Minibinder variants against a Bacillota DUF3870 domain-containing protein

The target is a DUF3870 domain-containing protein from Bacillota.

Target sequence: MRKVRDFGGDTVYFVSYAKLPSDISATYVHKVVGVGFLINVKTGIIEDVMVTLISDLCKDFLSYLIIGHNIENDGIDGIIEKIESRFFGYSQKAVIVATKGVYKRYLKWKEENQKY

Starting binder sequence: SPEEERLADSLVDLLLDQAAYHQRQGGTAGLLLAYSAIATINASLYDPDQRLSMAELIQVVEDFKRRYQ

Predicted structure:
């Protein structure tokens, strides 16, 4: 259980969703994973990670792989490579797809909030 | 195709707004349906094995609207 934290005014939450491997036509509501990043939008650093996986170990390990990454400077390729090489199993593709979705949300936010 | 990608991006935006609305209203069914639709569209964008045509992308949103109402 996460403790209550004082987040700075530059921290923004981005989330997206992906399908887990199963027959979506039968039970689509129960077959998604969510991935969320808390990003400091001035620095591009991911401060925290949310995943809707059941296992605390899976959540902790994905957080370990992702927290501290600079998504502004480095994009998400480094994150994707870590997941591909170190997070094997049933949900790997879904986590990757959702992570790409989160990155798209961040880029769109940045486009809308960069005023030149 | 770039046109399919632009449509898919716009549909995800719409569905994220719908998810946020249902979350604020406590509408669990609408929220979960929006998540499922988002996940289907993300599969089209980022999984080559699950690519959808323009017609199929539109159908995902029409199915969401029908089931929610």
């Amino acid at each position: 259980m996460r403790k209550v934290r004082d987040f700075g005014g530059d921290t923004v939450y981005f989330v997206s969703y992906a399908k887990l491997p199963s027959d979506i036509s039968a039970t689509y509501v129960h077959k998604v994973v969510g991935v969320g990043f808390l990003i400091n939008v001035k620095t591009g650093i991911i401060e925290d990670v949310m995943v809707t996986l059941i296992s605390d170990l899976c959540k902790d390990f994905l957080s370990y792989l992702i927290i501290g990454h600079n998504i502004e400077n480095d994009g998400i390729d480094g994150i994707i490579e870590k997941i591909e090489s170190r997070f094997f199993g049933y949900s790997q593709k879904a986590v990757i797809v959702a992570t790409k979705g989160v990155y798209k949300r961040y880029l769109k936010w940045k486009e809308e909030n960069q005023k030149y | 195709s770039p046109e399919e990608e632009r449509l898919a991006d716009s549909l995800v935006d719409l569905l994220l707004d719908q998810a946020a609305y249902h979350q604020r209203q406590g509408g669990t069914a609408g929220l979960l349906l929006a998540y499922s639709a988002i996940a289907t569209i993300n599969a089209s964008l980022y999984d080559p094995d699950q690519r959808l045509s323009m017609a199929e992308l539109i159908q995902v949103v029409e199915d969401f609207k029908r089931r929610y109402q």

The structures and binding effects described here may be plausible, but all are computed and none is measured.

The first design makes the change Asn42Ile in helix 2 of the binder, and predicted affinity is lower than for the starting sequence. A polar amide gives way to a branched hydrocarbon, but neither binder can be placed reliably on the target, so contacts cannot explain the loss. The starting binder remains the parent sequence, the one on which the next change is made.

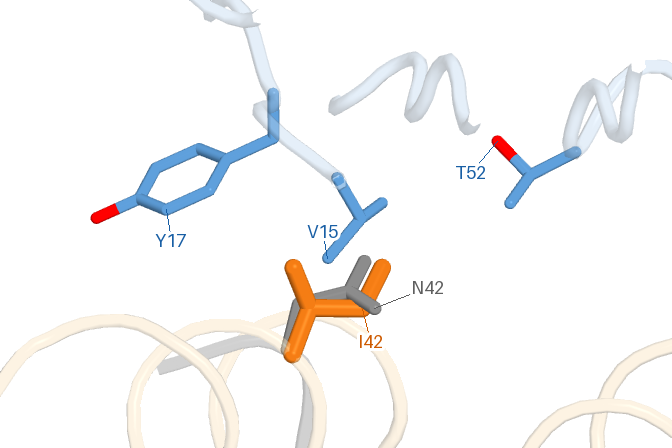
Asn42Ile with the old binder overlaid on the new model, showing the old side chain in gray, the new one in orange and target Val15, Tyr17 and Thr52 in blue. Throughout, dashed lines are the polar contacts of just the one model drawn; the text goes by what most predictions agree on, which may be fewer bonds.

Ile38Leu, also in helix 2, gives a poorer predicted binder. The change only moves a branch point within a hydrophobic side chain. The binding mode is again uncertain before and after, leaving no structural explanation, and Ile38 stays.

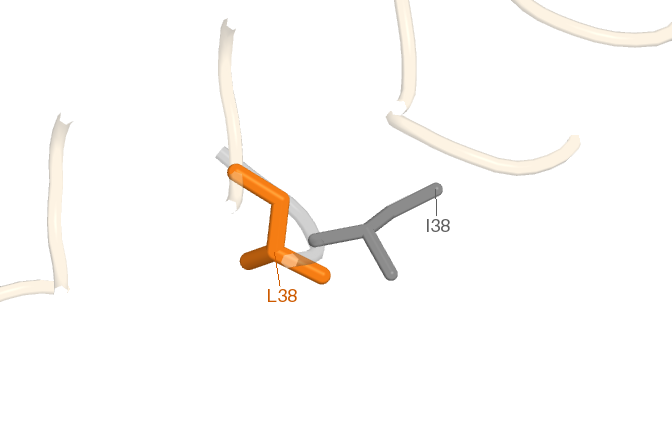
Ile38Leu with the old binder overlaid on the new model and no target residue near enough to draw.

With Leu16Phe in helix 1, predicted binding is much stronger. The binder now has a well-defined place on the target, where Phe16 lies against the target's strand residues Val15, Ser16 and Tyr17 and against Arg105 from a helix. A broad, flat ring probably fills this space between strand and helix better than leucine does. This design becomes the parent sequence.

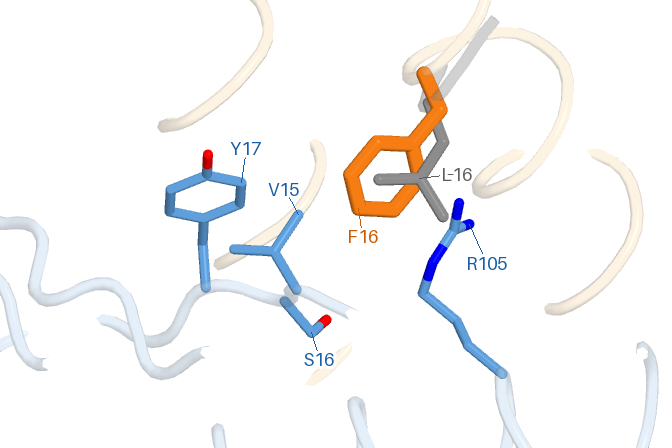
Leu16Phe with target Val15, Ser16, Tyr17 and Arg105.

The next design carries Asn42Tyr, and its predicted affinity is far lower. In the parent sequence, binder Asn42 hydrogen bonds to target Ser16 and to the backbone of target Tyr17. With tyrosine there, the model no longer settles on a binding mode. The large ring probably cannot fit where the short amide meets the strand, and the change is dropped.

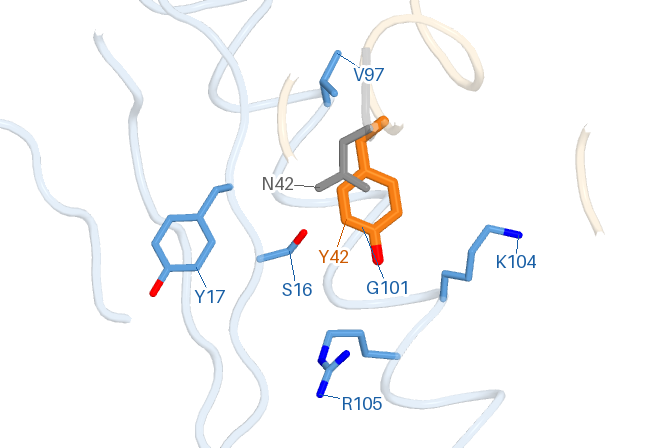
Asn42Tyr with target Ser16, Tyr17, Val97, Gly101, Lys104 and Arg105.

Tyr35Gln in helix 2 makes a better predicted binder. Both the old tyrosine and the new glutamine hydrogen bond to target Tyr17 and rest against it, so the contacts alone do not explain the gain. The slimmer, more flexible glutamine may make the same interaction with less crowding. Gln35 joins Phe16 in the parent sequence.

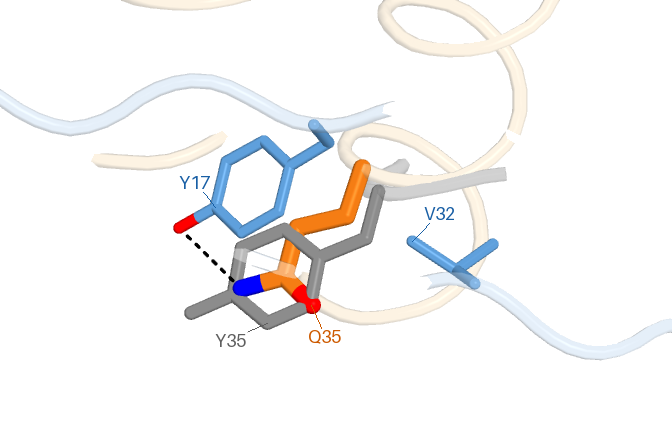
Tyr35Gln with target Tyr17 and Val32.

Ser36Leu, one residue along, leaves predicted binding much weaker. Binder Ser36 only grazes target Lys19 and Val32, and the leucine variant has no dependable placement. Light contact need not mean spare room: leucine may be too bulky here, or a poor neighbor for the lysine's charged tip. Ser36 is kept.

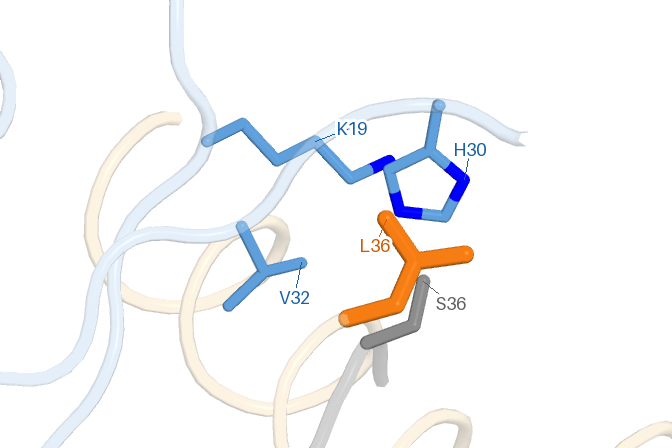
Ser36Leu overlaid on the parent complex, with target Lys19, His30 and Val32.

When Asp47Trp is made in the loop after helix 2, predicted affinity is lower. Binder Asp47 lies against target Lys93 and forms a salt bridge with it. Tryptophan still touches Lys93 and also reaches target Val97, but it cannot pair with the charge. The added hydrophobic contact apparently fails to repay the lost salt bridge, and the parent sequence keeps Asp47.

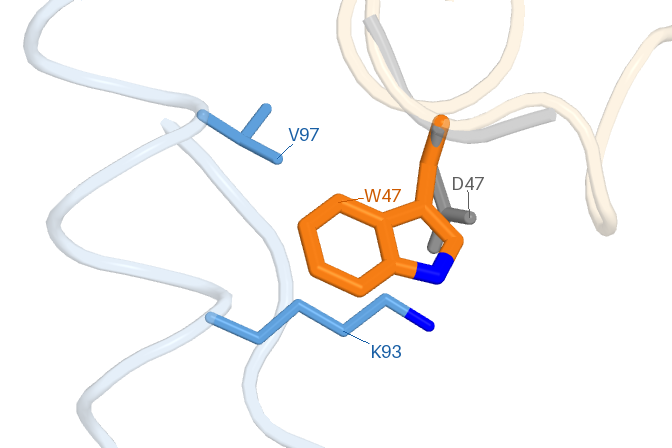
Asp47Trp with target Lys93 and Val97.

Phe16Asp produces a far poorer predicted binder. The aspartate keeps contact with target Arg105 and forms a salt bridge to it, while binder Asp9 gains a contact with target Lys104. However, the ring's contacts with target Val15, Ser16 and Tyr17 all disappear. Covering the strand seems to matter more at this position than pairing a charge, and Phe16 stays.

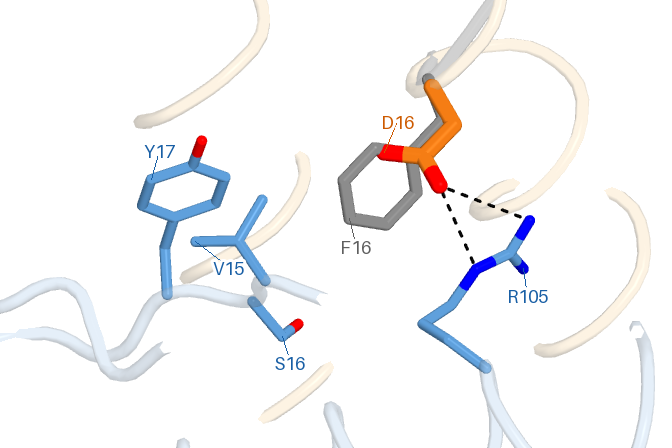
Phe16Asp with target Val15, Ser16, Tyr17 and Arg105.

For Ala39Trp in helix 2, predicted binding is much weaker. Binder Ala39 nestles among target Tyr17, Ala18, Lys19 and Val32, whereas the tryptophan variant cannot be positioned with any certainty. A methyl group with such close neighbors suggests a tight fit, which an indole ring would probably force apart. The change is not kept.

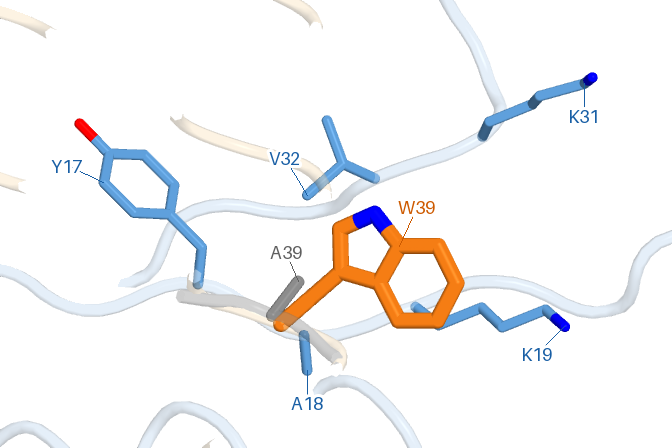
Ala39Trp with target Tyr17, Ala18, Lys19, Lys31 and Val32.

The design with Asn42Gln has far lower predicted affinity. Glutamine retains the amide that binder Asn42 offers to target Ser16 and the Tyr17 backbone, yet with one extra methylene the complex becomes uncertain. Taken with the isoleucine and tyrosine results, this suggests that the position needs both the hydrogen-bonding group and the short reach of asparagine, which is retained.

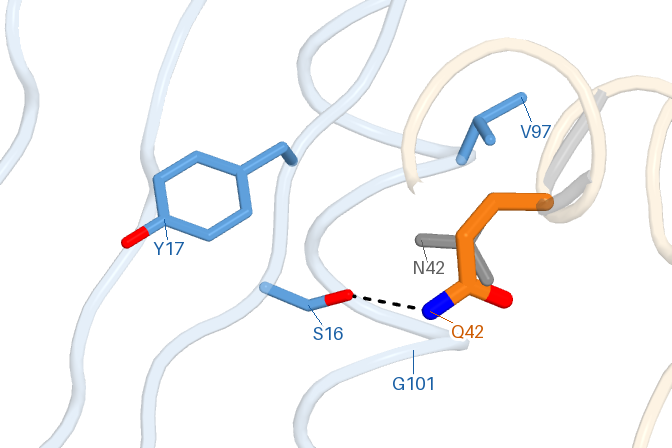
Asn42Gln with target Ser16, Tyr17, Val97 and Gly101.

Phe16Trp is a poorer predicted binder than the parent sequence. Tryptophan touches the same target residues as phenylalanine, namely Val15, Ser16, Tyr17 and Arg105. Elsewhere, though, binder Ile38 loses contact with target Tyr17, and binder Tyr46 with target Gly101. The larger ring may prop helix 2 away from the surface. It costs less than aspartate does, but phenylalanine remains the choice.

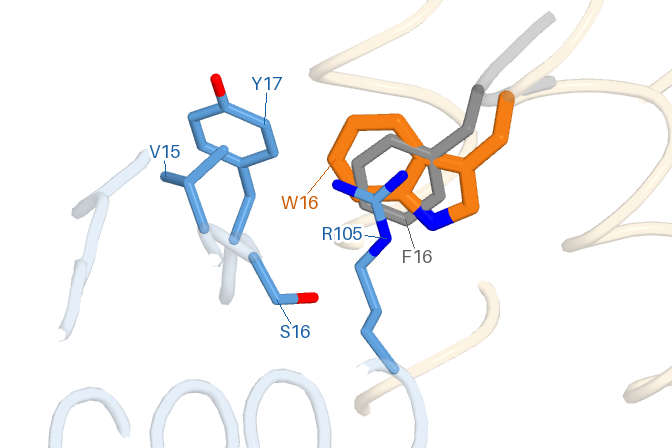
Phe16Trp with target Val15, Ser16, Tyr17 and Arg105.

With Leu33Gly in helix 2, predicted affinity is higher. Neither residue makes a lasting contact with the target, so the interface offers no direct explanation. Glycine usually destabilizes a helix, although removing the leucine might let this one sit a little differently. Gly33 is carried into the parent sequence.

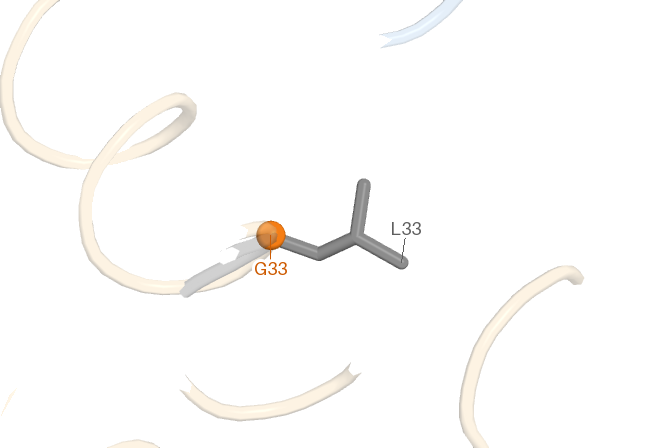
Leu33Gly, with no target residue near enough to draw.

Gln35Arg makes predicted binding much weaker. Binder Gln35 lies against target Tyr17 and hydrogen bonds to it, while the arginine variant finds no clear binding mode. Since tyrosine can also make these contacts, bulk alone is an unlikely cause. Arginine's long reach, or its positive charge near a lysine-rich surface, is more plausible. Gln35 stays.

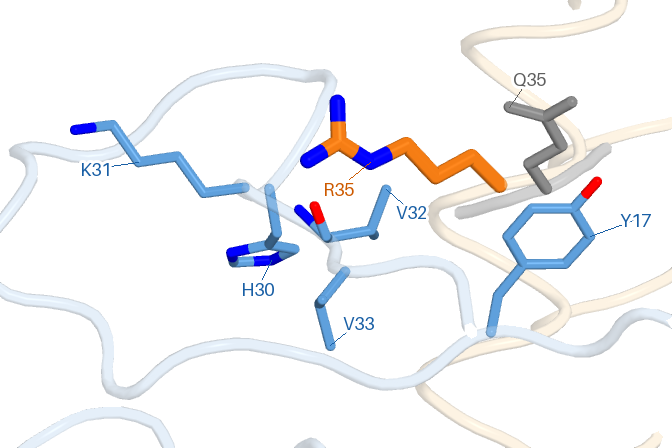
Gln35Arg overlaid on the parent complex, with target Tyr17, His30, Lys31, Val32 and Val33.

Ala43Gly, further along helix 2, yields a better predicted binder. Alanine and glycine both merely brush target Val97, but binder Ser36 now gains a hydrogen bond to target Lys19. Losing the methyl group may allow a small shift of the helix that brings this pair together. This design becomes the parent sequence.

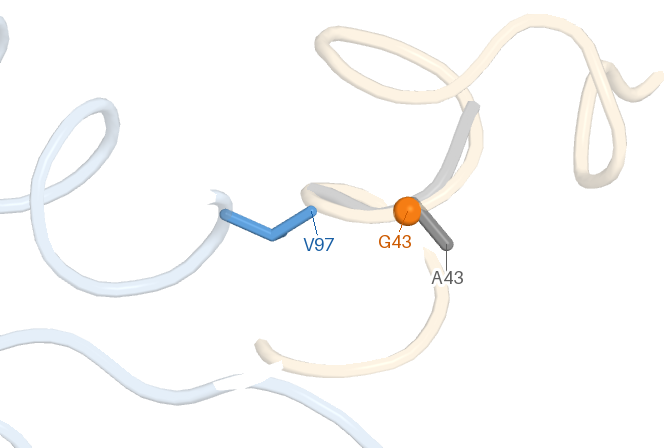
Ala43Gly with target Val97.

After the change Ile38Arg, predicted affinity is far lower. Binder Ile38 rests against target Tyr17, and with arginine in its place the arrangement of the two proteins is unresolved. The likely trouble is that a compact hydrophobic contact is replaced by a long, positive side chain in the neighborhood of target Arg105. Ile38 is kept.

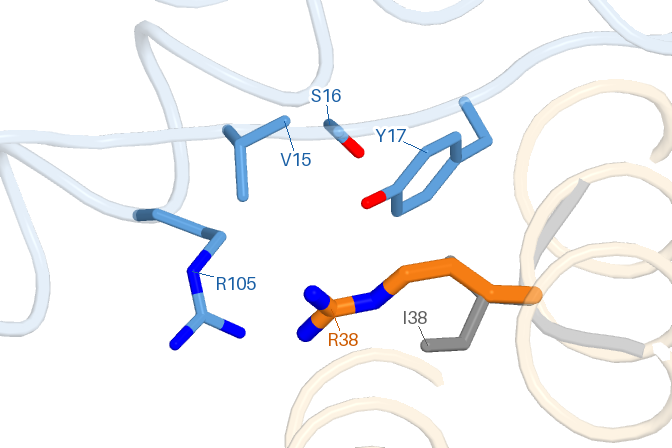
Ile38Arg with target Val15, Ser16, Tyr17 and Arg105.

Gln35Arg is tried again, now on the parent sequence that includes Gly43, and predicted binding is much weaker. Glutamine still touches and hydrogen bonds to target Tyr17, and arginine again leaves the binder without a reliable placement. Any adjustment that Gly43 allows does not appear to accommodate arginine, and the change is dropped.

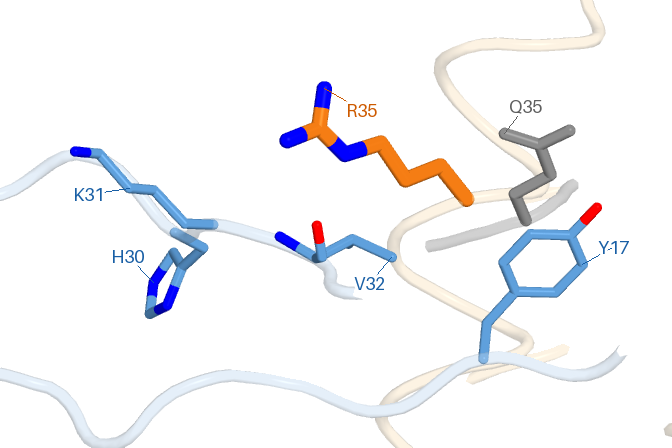
Gln35Arg overlaid on the Gly43 parent complex, with target Tyr17, His30, Lys31 and Val32.

The best design overall combines Leu16Phe, Leu33Gly, Tyr35Gln and Ala43Gly. It is a far better predicted binder than the starting sequence, and its interface is modelled with confidence.

Final binder sequence: SPEEERLADSLVDLLFDQAAYHQRQGGTAGLLGAQSAIATINGSLYDPDQRLSMAELIQVVEDFKRRYQ

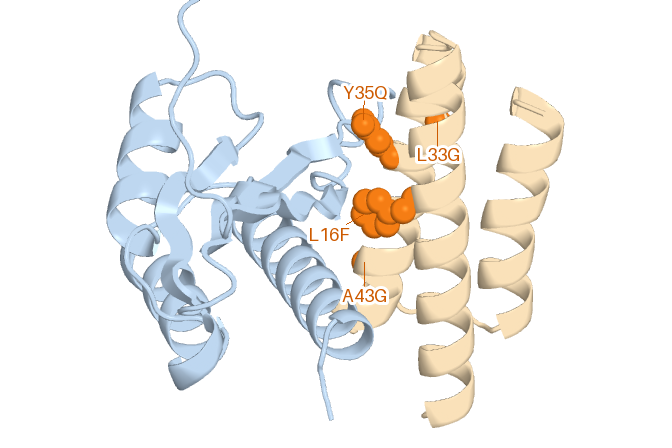
The final complex, with the target in pale blue, the binder in pale orange and the side chains that differ from the start as orange spheres.

The predictions favor a binder that fits closely over the target strand from Val15 to Lys19, especially around Tyr17. On the binder, position 16 does best with phenylalanine, which spans that strand and target Arg105. Helix 2 surrounds target Tyr17 with a neutral hydrogen-bonding side chain at Gln35, a branched hydrophobic one at Ile38, a very small one at Ala39 and a short amide at Asn42. Binder Ser36 and Thr40 offer small polar groups to target Lys19. Glycine is favored at binder positions 33 and 43, probably for indirect reasons.

Against the target's helical, positively charged surface, the favored design places acidic side chains: binder Asp9 pairs with target Lys104, Asp13 with Arg105 and Lys108, and Asp47 with Lys93. Binder Tyr46 covers target Val97, Lys100 and Gly101. Of these binder positions only 47 is varied, so the roles of the others rest on the modelled structure alone.

The predictions argue against bulky side chains at binder positions 36 and 39, arginine at 35 or 38, and replacing Asn42, even with glutamine. They also disfavor enlarging the ring at 16, exchanging it for a salt bridge, or giving up the salt bridge at 47 for more hydrophobic contact.